The target is a MoaD/ThiS family protein from the TACK group.

Target sequence: MGISVKLIGALRHISGKKDIEVPFIKSITVKDLIYEISEQAPQLKKTFCNQELNEPRSNALILVNGVEISALKGYETLLNNGDEVVFIPVVHGG

Starting antibody Fv, numbered sequentially along each chain: VH: EVQLVESGGGLMRPGGSLKLSCAASGFTLSIAFMSWVRQTPEKRLEWVAYILGTRGDTYYADTEKGRFTISRDNAKNTLYLQLSSLKIEDTAMYYCVRFSLVEPLQFYWGQGTSVTVSS VL: DIKMTQSPSSMYASLGERVTFTCKASQDISDFLSWFQQRPGKSPKTLIYRADKLEDGVPSRFSGSGSGQDYSLTISSLEYEDMGVYFCLQYLKLPLTFGGGTKLELK

Co-folded model of the target and the binder:
Amino acid sequence: MGISVKLIGALRHISGKKDIEVPFIKSITVKDLIYEISEQAPQLKKTFCNQELNEPRSNALILVNGVEISALKGYETLLNNGDEVVFIPVVHGG
Amino acid sequence: EVQLVESGGGLMRPGGSLKLSCAASGFTLSIAFMSWVRQTPEKRLEWVAYILGTRGDTYYADTEKGRFTISRDNAKNTLYLQLSSLKIEDTAMYYCVRFSLVEPLQFYWGQGTSVTVSS
Amino acid sequence: DIKMTQSPSSMYASLGERVTFTCKASQDISDFLSWFQQRPGKSPKTLIYRADKLEDGVPSRFSGSGSGQDYSLTISSLEYEDMGVYFCLQYLKLPLTFGGGTKLELK
Repeated sequence: MGISVKLIGALRHISGKKDIEVPFIKSITVKDLIYEISEQAPQLKKTFCNQELNEPRSNALILVNGVEISALKGYETLLNNGDEVVFIPVVHGG
Repeated sequence: EVQLVESGGGLMRPGGSLKLSCAASGFTLSIAFMSWVRQTPEKRLEWVAYILGTRGDTYYADTEKGRFTISRDNAKNTLYLQLSSLKIEDTAMYYCVRFSLVEPLQFYWGQGTSVTVSS
Repeated sequence: DIKMTQSPSSMYASLGERVTFTCKASQDISDFLSWFQQRPGKSPKTLIYRADKLEDGVPSRFSGSGSGQDYSLTISSLEYEDMGVYFCLQYLKLPLTFGGGTKLELK
């Protein structure tokens, strides 16, 4: 029950957070979720937010039920009970 | 540190109106999940209203639906509860509560503001 | 609506005793349960979140347990400062609902 959140690879190490279960009180957006995670793991703010504008800006891929959010409504994508959100680090140059 | 300070309570007659305030500090109200919870003279805790996230969607308990309005002023970092058509059963201590949806620190309670409705 | 039932409604206990309060939900709430302490004349204070996780600054004599519909709060050795009323809350879904409280008084 709720929304399942997984931080993959380096994001898990940076945050110290494993899999996170978020209660489904009512639908929230991916943006809302990013802000809540960032409040509890401030070291992720640089990865998830544009600090000058206090807006979502992710250096990670974000999948909702296996679908990347750019194919949905981006940061305004609504999350529902039972959804899985996966954050995957973006690697450049390899 | 998170701090919530309620104000605006008082003694009212039935049918009256009152606006409660909650001054917030230590976090950004515009992105927070906030609620009003009241405690009756019998000491029962009752959820009253909820405002969600950045969209500001609002939800109300059935018993006060249509009479109360939750709102916020993000520039002042202040949450409000507008009470209208007050009834004697609305007599309670009203608390401002911040929710954290991600562990830890799930709930932060203010000190409360008292509302008394009597003839 | 999810109904929360606390028992007992009140109890008397002596310093050093082990006390346990219970909270039953009308449906599975998946451990989205918090316990609050309200000392006389004070606002509620969070003790336990997510059924069994201790809030920062709360003494280790407090513990939570349970799952599904059945939850408990235990004080391993009662101290003078533990007097007050204890509430549970489910926060799985709206409307948020509280138990009726358990008043703890010293013998």

Every structure and every effect on binding described here is a computer prediction, not a measurement.

## Trial 1: CDR-H3 and CDR-L1

What happens with heavy Ser100→Asn + light Phe32→Leu? Predicted affinity is lower than for the starting design, which remains the running best. Ser100 only grazes the target's Glu36 and Gln40, while Phe32 lies against its Val22 and Pro23. Leucine may cover them less well than a flat ring, but the variant cannot be placed reliably, and either swap could be responsible.

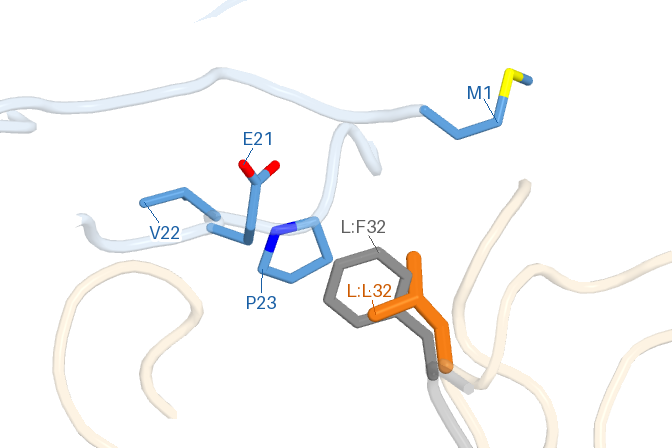
Light Phe32→Leu, overlaid on the earlier pose near target Val22 and Pro23, with the old side chain gray, the new one orange and the target's residues blue. These views use one predicted model apiece and draw its polar contacts as dashes; only those that persist from model to model count as bonds in the text.

## Trial 2: CDR-L3

Does light Leu92→Tyr help? The variant is predicted to bind worse and is dropped. Leu92 skims the target's Met1, Phe24 and Ile25. With no dependable pose for the larger, more polar tyrosine, the contacts offer no explanation.

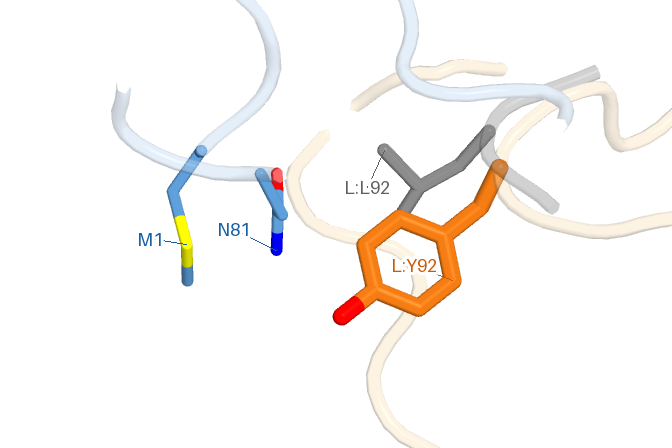
Light Leu92→Tyr near target Met1 and Asn81.

## Trial 3: CDR-H2 and CDR-H3

How does heavy Thr54→Ser + heavy Pro104→Gln fare? Computed binding goes down, so the starting design stays. Thr54 rests on the target's Lys31 and Tyr35 and hydrogen-bonds to Asp32 through side chain and backbone. Pro104 hardly reaches the target, but its rigidity may shape the loop. The variant's placement is uncertain, and the two effects cannot be separated.

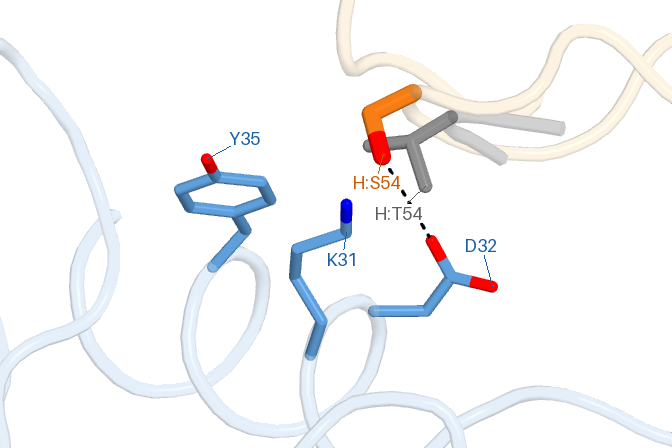
Heavy Thr54→Ser beside target Lys31, Asp32 and Tyr35.

## Trial 4: CDR-H1

What does heavy Ile31→Thr do on its own? Predicted affinity is higher, making this the running best. Both side chains sit against Tyr35 on the target's helix. Elsewhere, heavy Leu101 picks up target Ile28, while heavy Leu52 and Arg55 lose their packing on target Lys26 and Thr29. A smaller, more polar residue may suit this spot, though the contacts do not clearly account for the gain.

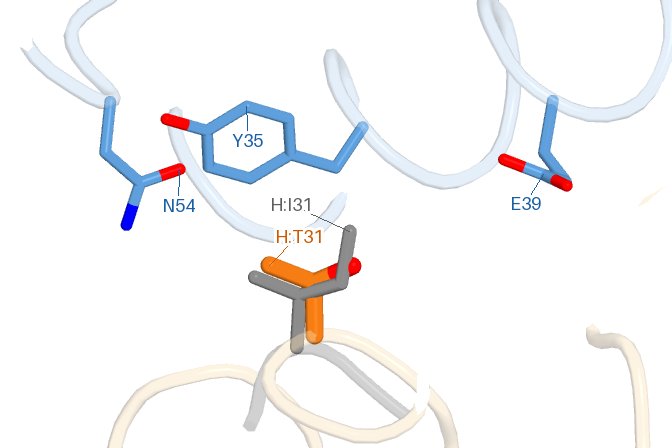
Heavy Ile31→Thr with target Tyr35, Glu39 and Asn54.

## Trial 5: CDR-H2 and CDR-H3

What follows from heavy Gly53→Asn + heavy Ser100→Val? The design is far less likely to bind, by the model, and is discarded without a clear pose. In the running best, Ser100 hydrogen-bonds to the target's Glu36 and Gln40, which valine's side chain cannot do. Gly53 lies near target Asp32, where an added side chain might crowd the loop. Either could matter.

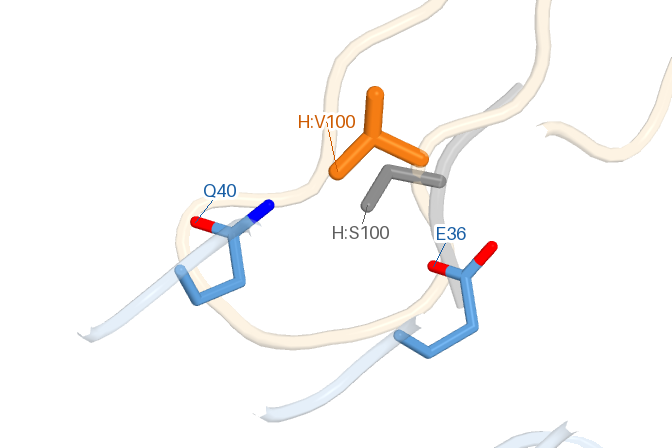
Heavy Ser100→Val next to target Glu36 and Gln40.

## Trial 6: CDR-L3

How does light Leu92→Tyr fare now that heavy Thr31 is in place? Computed binding again goes down, and leucine stays. Leu92 packs against the target's Met1, whereas tyrosine only brushes Met1, Phe24, Ile25 and Asn81. Light Ser30 gains a hydrogen bond and heavy Leu52 regains target Lys26, but heavy Arg55 loses a bond to the backbone of target Ser27. In this setting the ring seems to find no firm seat.

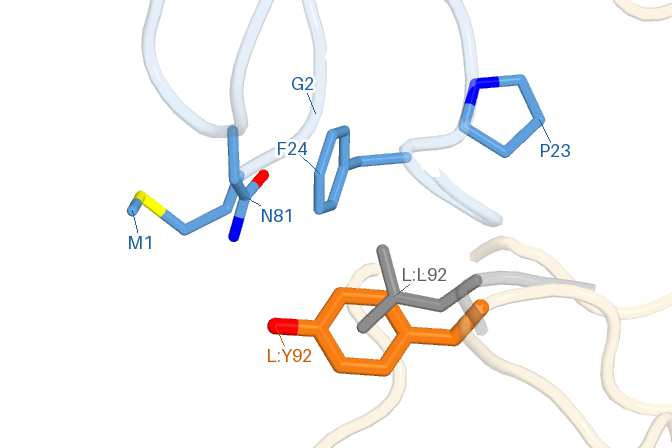
Light Leu92→Tyr among target Met1, Phe24 and Asn81.

## Trial 7: CDR-H3

What comes of heavy Arg98→Ser + heavy Ser100→Asn + heavy Leu101→Ile? Predicted affinity is much lower, and none is kept. All three original residues engage the target's Glu36: Arg98 by a salt bridge, Ser100 by a hydrogen bond, and Leu101 by packing and a backbone bond. Removing the positive charge facing this acid is a plausible cause, but three swaps and an unresolved pose leave that unproven.

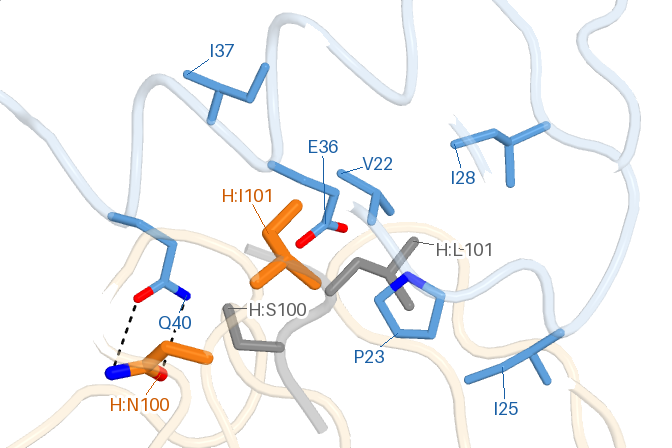
Heavy Leu101→Ile and Ser100→Asn around target Val22, Ile28, Glu36 and Gln40.

## Trial 8: CDR-H3

What about heavy Val102→Asn alone? It is predicted to bind far worse, so valine stays. Val102 nestles among the target's Ile20, Glu36, Ile37 and Gln40, with a backbone hydrogen bond to Gln40. The variant has no trustworthy pose, but a small polar amide is probably a poor partner for the two isoleucines.

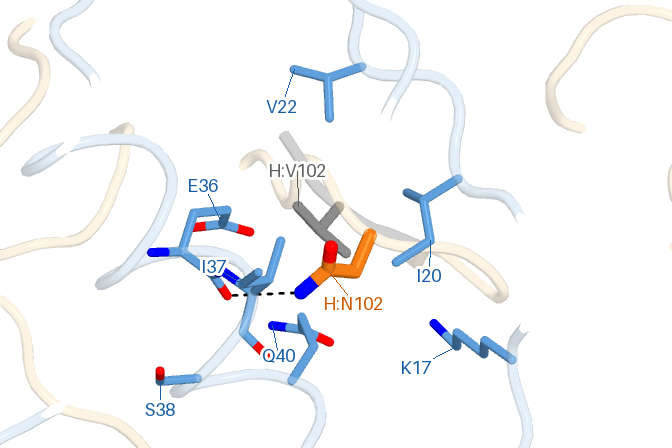
Heavy Val102→Asn facing target Ile20, Glu36, Ile37 and Gln40.

## Trial 9: CDR-H3

Where does heavy Ser100→Tyr + heavy Leu105→Met lead? Computed binding goes up, and both swaps join the running best. Tyr100 gives up serine's hydrogen bonds and instead lies against Glu39 and Gln40 on the target's helix. Flexible Met105 reaches target Pro23, where leucine only grazed Gln40. The added packing appears to outweigh the lost bonds, though neither swap can take sole credit.

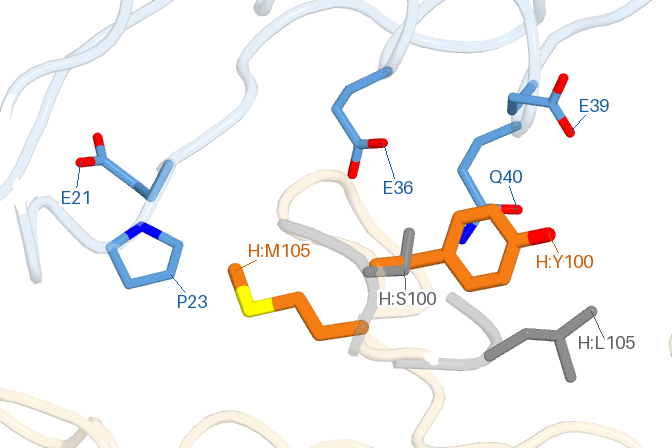
Heavy Ser100→Tyr and Leu105→Met with target Pro23, Glu36, Glu39 and Gln40.

## Trial 10: CDR-H3

How does the loop respond to heavy Tyr100→Gly + heavy Glu103→Arg? Predicted affinity is far lower, and the pair is rejected. Glycine gives up the ring's packing and scarcely meets target Glu36. Arg103 leans on target Gln40 but lacks Glu103's backbone bond to Lys17, whose positive charge may also repel it. Heavy Val102 and Pro104 lose their backbone bonds to Gln40, suggesting that the loop has shifted.

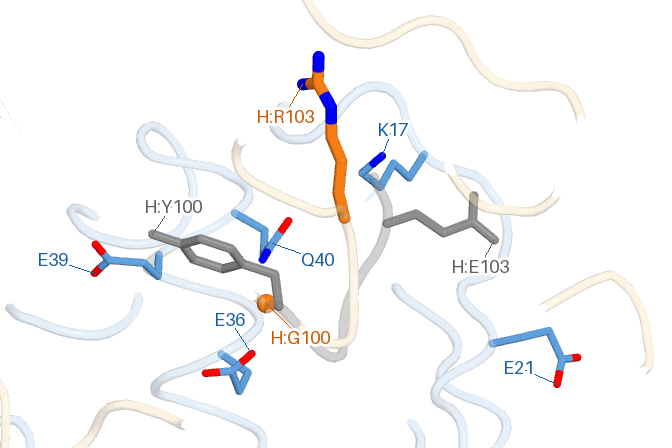
Heavy Glu103→Arg and Tyr100→Gly near target Lys17, Glu39 and Gln40.

## Trial 11: CDR-H2, CDR-L2 and CDR-L3

What results from heavy Thr54→Ser + light Glu55→Gln + light Leu92→Tyr? The design is predicted to bind better, and all three are carried forward. Tyr92 now forms backbone-to-backbone hydrogen bonds with the target's Phe24 and Ile25, plus a bond to Asn81, where leucine made only glancing contact. Ser54 keeps target Tyr35 and the backbone bond to Asp32, but loses Lys31 and the side-chain bond. Light position 55 has no stable contact before or after.

Tyr92 lowered predicted affinity twice on its own, so either its value depends on its surroundings or the other swaps supply the gain.

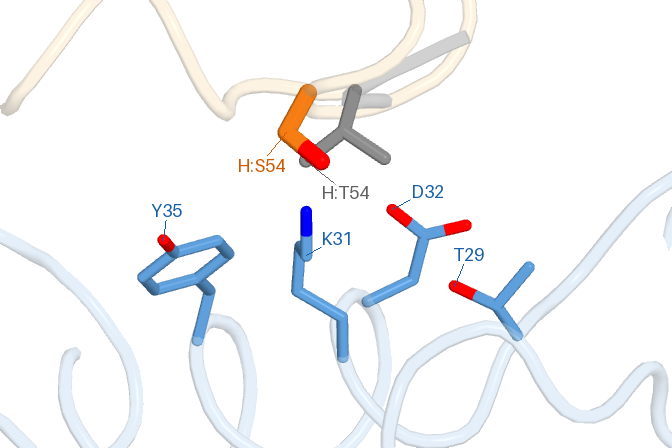
Heavy Thr54→Ser with target Lys31, Asp32 and Tyr35.

## Trial 12: CDR-H1, CDR-H3 and CDR-L1

What is the effect of heavy Phe33→Glu + heavy Glu103→Pro + light Phe32→Arg? Computed binding goes down sharply, no clear pose emerges, and the running best is unchanged. Heavy Phe33 covers the target's Asp32 and Glu36, which would probably repel glutamate. Light Phe32 covers target Glu21, Val22 and Pro23, a partly nonpolar patch that may suit arginine poorly. Glu103 makes little contact here, but proline would constrain the loop. Any of these could contribute.

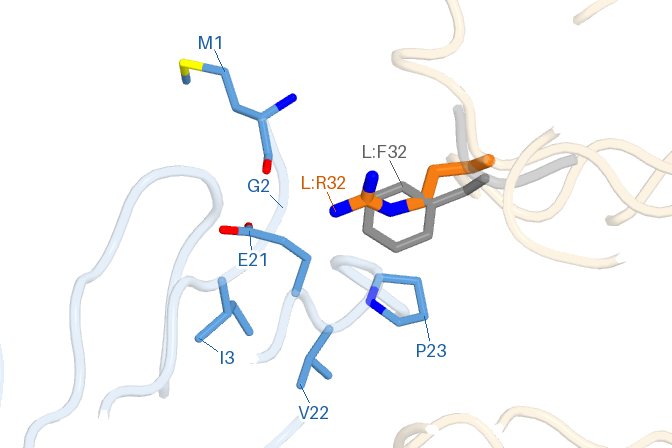
Light Phe32→Arg, overlaid on the earlier pose beside target Glu21, Val22 and Pro23.

## Trial 13: CDR-H1 and CDR-L3

Does heavy Phe33→Tyr + light Tyr92→Asn pay off? By the model it is less likely to bind, and it is set aside. Tyr33 adds a hydrogen bond to the target's Asp32 and trades packing on Glu36 for Ile25. Asn92 loses all of tyrosine's hydrogen bonds and just skims target Met1 and Phe24. That loss may outweigh the new bond, but Tyr33 is not tested alone.

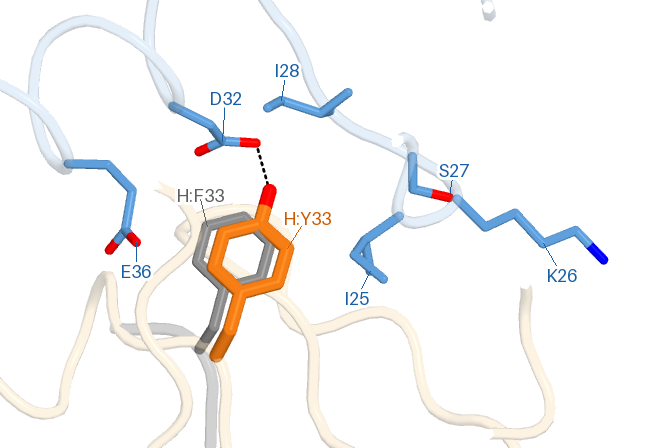
Heavy Phe33→Tyr among target Ile25, Asp32 and Glu36.

## Trial 14: CDR-H3 and CDR-L1

How does heavy Leu101→Tyr + light Phe32→Thr turn out? Predicted affinity is much lower, so neither is kept. Leu101 fits against the target's Ile28 and Glu36, where tyrosine may be too bulky. Threonine offers much less surface than Phe32 to target Val22 and Pro23. Without a reliable pose, both explanations remain guesses.

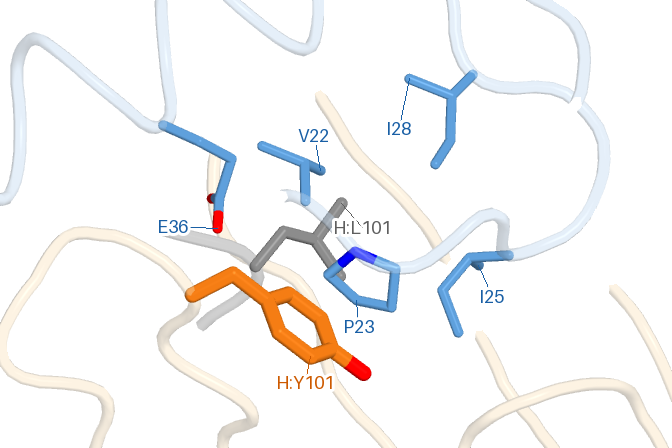
Heavy Leu101→Tyr, overlaid on the earlier pose near target Ile25, Ile28 and Glu36.

## Trial 15: CDR-H2 and CDR-H3

What changes with heavy Ser54→His + heavy Val102→Tyr? Computed binding goes up, giving a new running best. His54 leaves the target's Tyr35 for Thr29 and Lys31, keeps the backbone bond to Asp32, and adds hydrogen bonds to Asp32 and Glu76. Tyr102 retains target Ile20, Ile37 and Gln40, lets go of Glu36, and extends to Val5 and Lys17. A polar ring between acids and a larger ring in a nonpolar hollow both make chemical sense, and either or both may drive the gain.

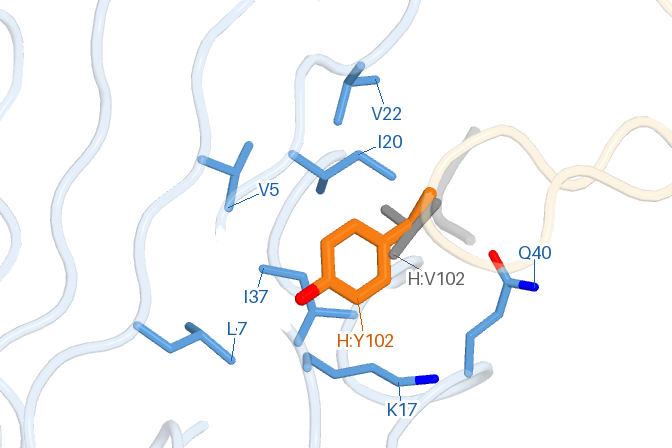
Heavy Val102→Tyr among target Val5, Lys17, Ile20, Ile37 and Gln40.

## Trial 16: CDR-H2 and CDR-H3

What does heavy Tyr50→Gln + heavy Pro104→Arg bring? The variant is predicted to bind far worse and is dropped. Gln50 hardly reaches the target's Ile25, on which tyrosine rested, and Arg104 loses proline's backbone bond to Gln40. Heavy Tyr102 also slips off target Val5 and Lys17, despite some new packing by heavy Phe99 and Leu101. Proline may have been holding the loop tip in position.

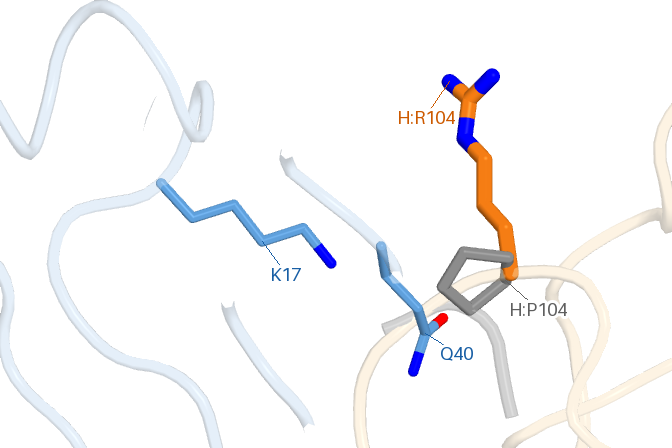
Heavy Pro104→Arg near target Lys17 and Gln40.

## Trial 17: CDR-H3 and CDR-L1

What happens with heavy Tyr100→Phe + light Phe32→Ser? Predicted affinity is far lower, the pose is uncertain, and the running best stands. Phe100 keeps the ring that lay on the target's Glu39 and Gln40, losing only a hydroxyl. Ser32 removes the ring covering target Gly2, Glu21, Val22 and Pro23. That larger change is the likelier cause, although it is not isolated.

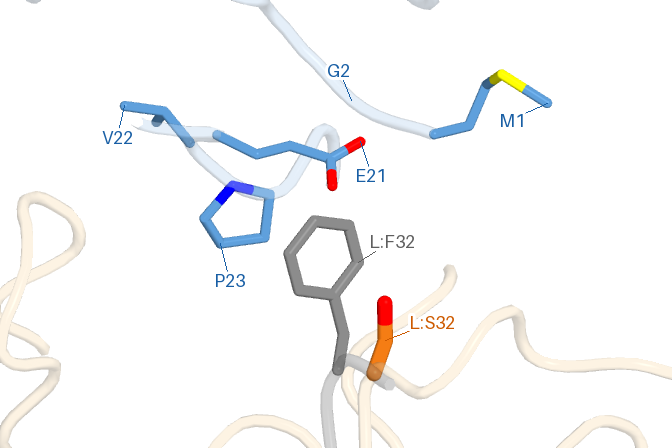
Light Phe32→Ser facing target Gly2, Glu21, Val22 and Pro23.

## The resulting design

The overall best comes from trial 15. It has a confidently modelled interface and is predicted to bind far better than the start. It carries heavy Ile31→Thr + Thr54→His + Ser100→Tyr + Val102→Tyr + Leu105→Met and light Glu55→Gln + Leu92→Tyr.

Final sequence: VH: EVQLVESGGGLMRPGGSLKLSCAASGFTLSTAFMSWVRQTPEKRLEWVAYILGHRGDTYYADTEKGRFTISRDNAKNTLYLQLSSLKIEDTAMYYCVRFYLYEPMQFYWGQGTSVTVSS VL: DIKMTQSPSSMYASLGERVTFTCKASQDISDFLSWFQQRPGKSPKTLIYRADKLQDGVPSRFSGSGSGQDYSLTISSLEYEDMGVYFCLQYYKLPLTFGGGTKLELK

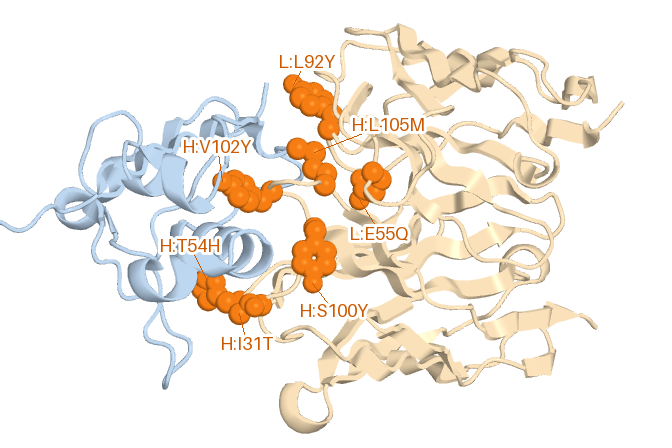
The whole final complex, with the target pale blue, the binder pale orange and side chains that differ from the start as orange spheres.

## What this target wants

Along the target's helix, the predictions favor threonine over isoleucine at heavy 31 against Tyr35, and retain heavy Phe33 over Asp32 and Glu36 and heavy Arg98 paired with Glu36. The best design also places a hydrogen-bonding histidine at heavy 54, between Asp32 and Glu76, and a tyrosine at heavy 100, against Glu39 and Gln40.

At the CDR-H3 tip, they favor a large, mostly nonpolar side chain at heavy 102, reaching target Val5, Ile20 and Ile37, with heavy 102 to 104 making backbone bonds to Gln40 and Lys17. Over the target's stretch from Glu21 to Ile25, they favor aromatic and nonpolar cover from light Phe32 and Tyr91 and heavy Tyr50, Leu101 and Met105. Light Tyr92 depends on context and is not among the final design's firm contacts.

The clearest thing to avoid is a small polar residue such as asparagine at heavy 102. Replacing light Phe32 or heavy Arg98, Leu101, Glu103 or Pro104, or putting an acid at heavy 33, also goes with lower predicted affinity, though each of these is seen only alongside other swaps.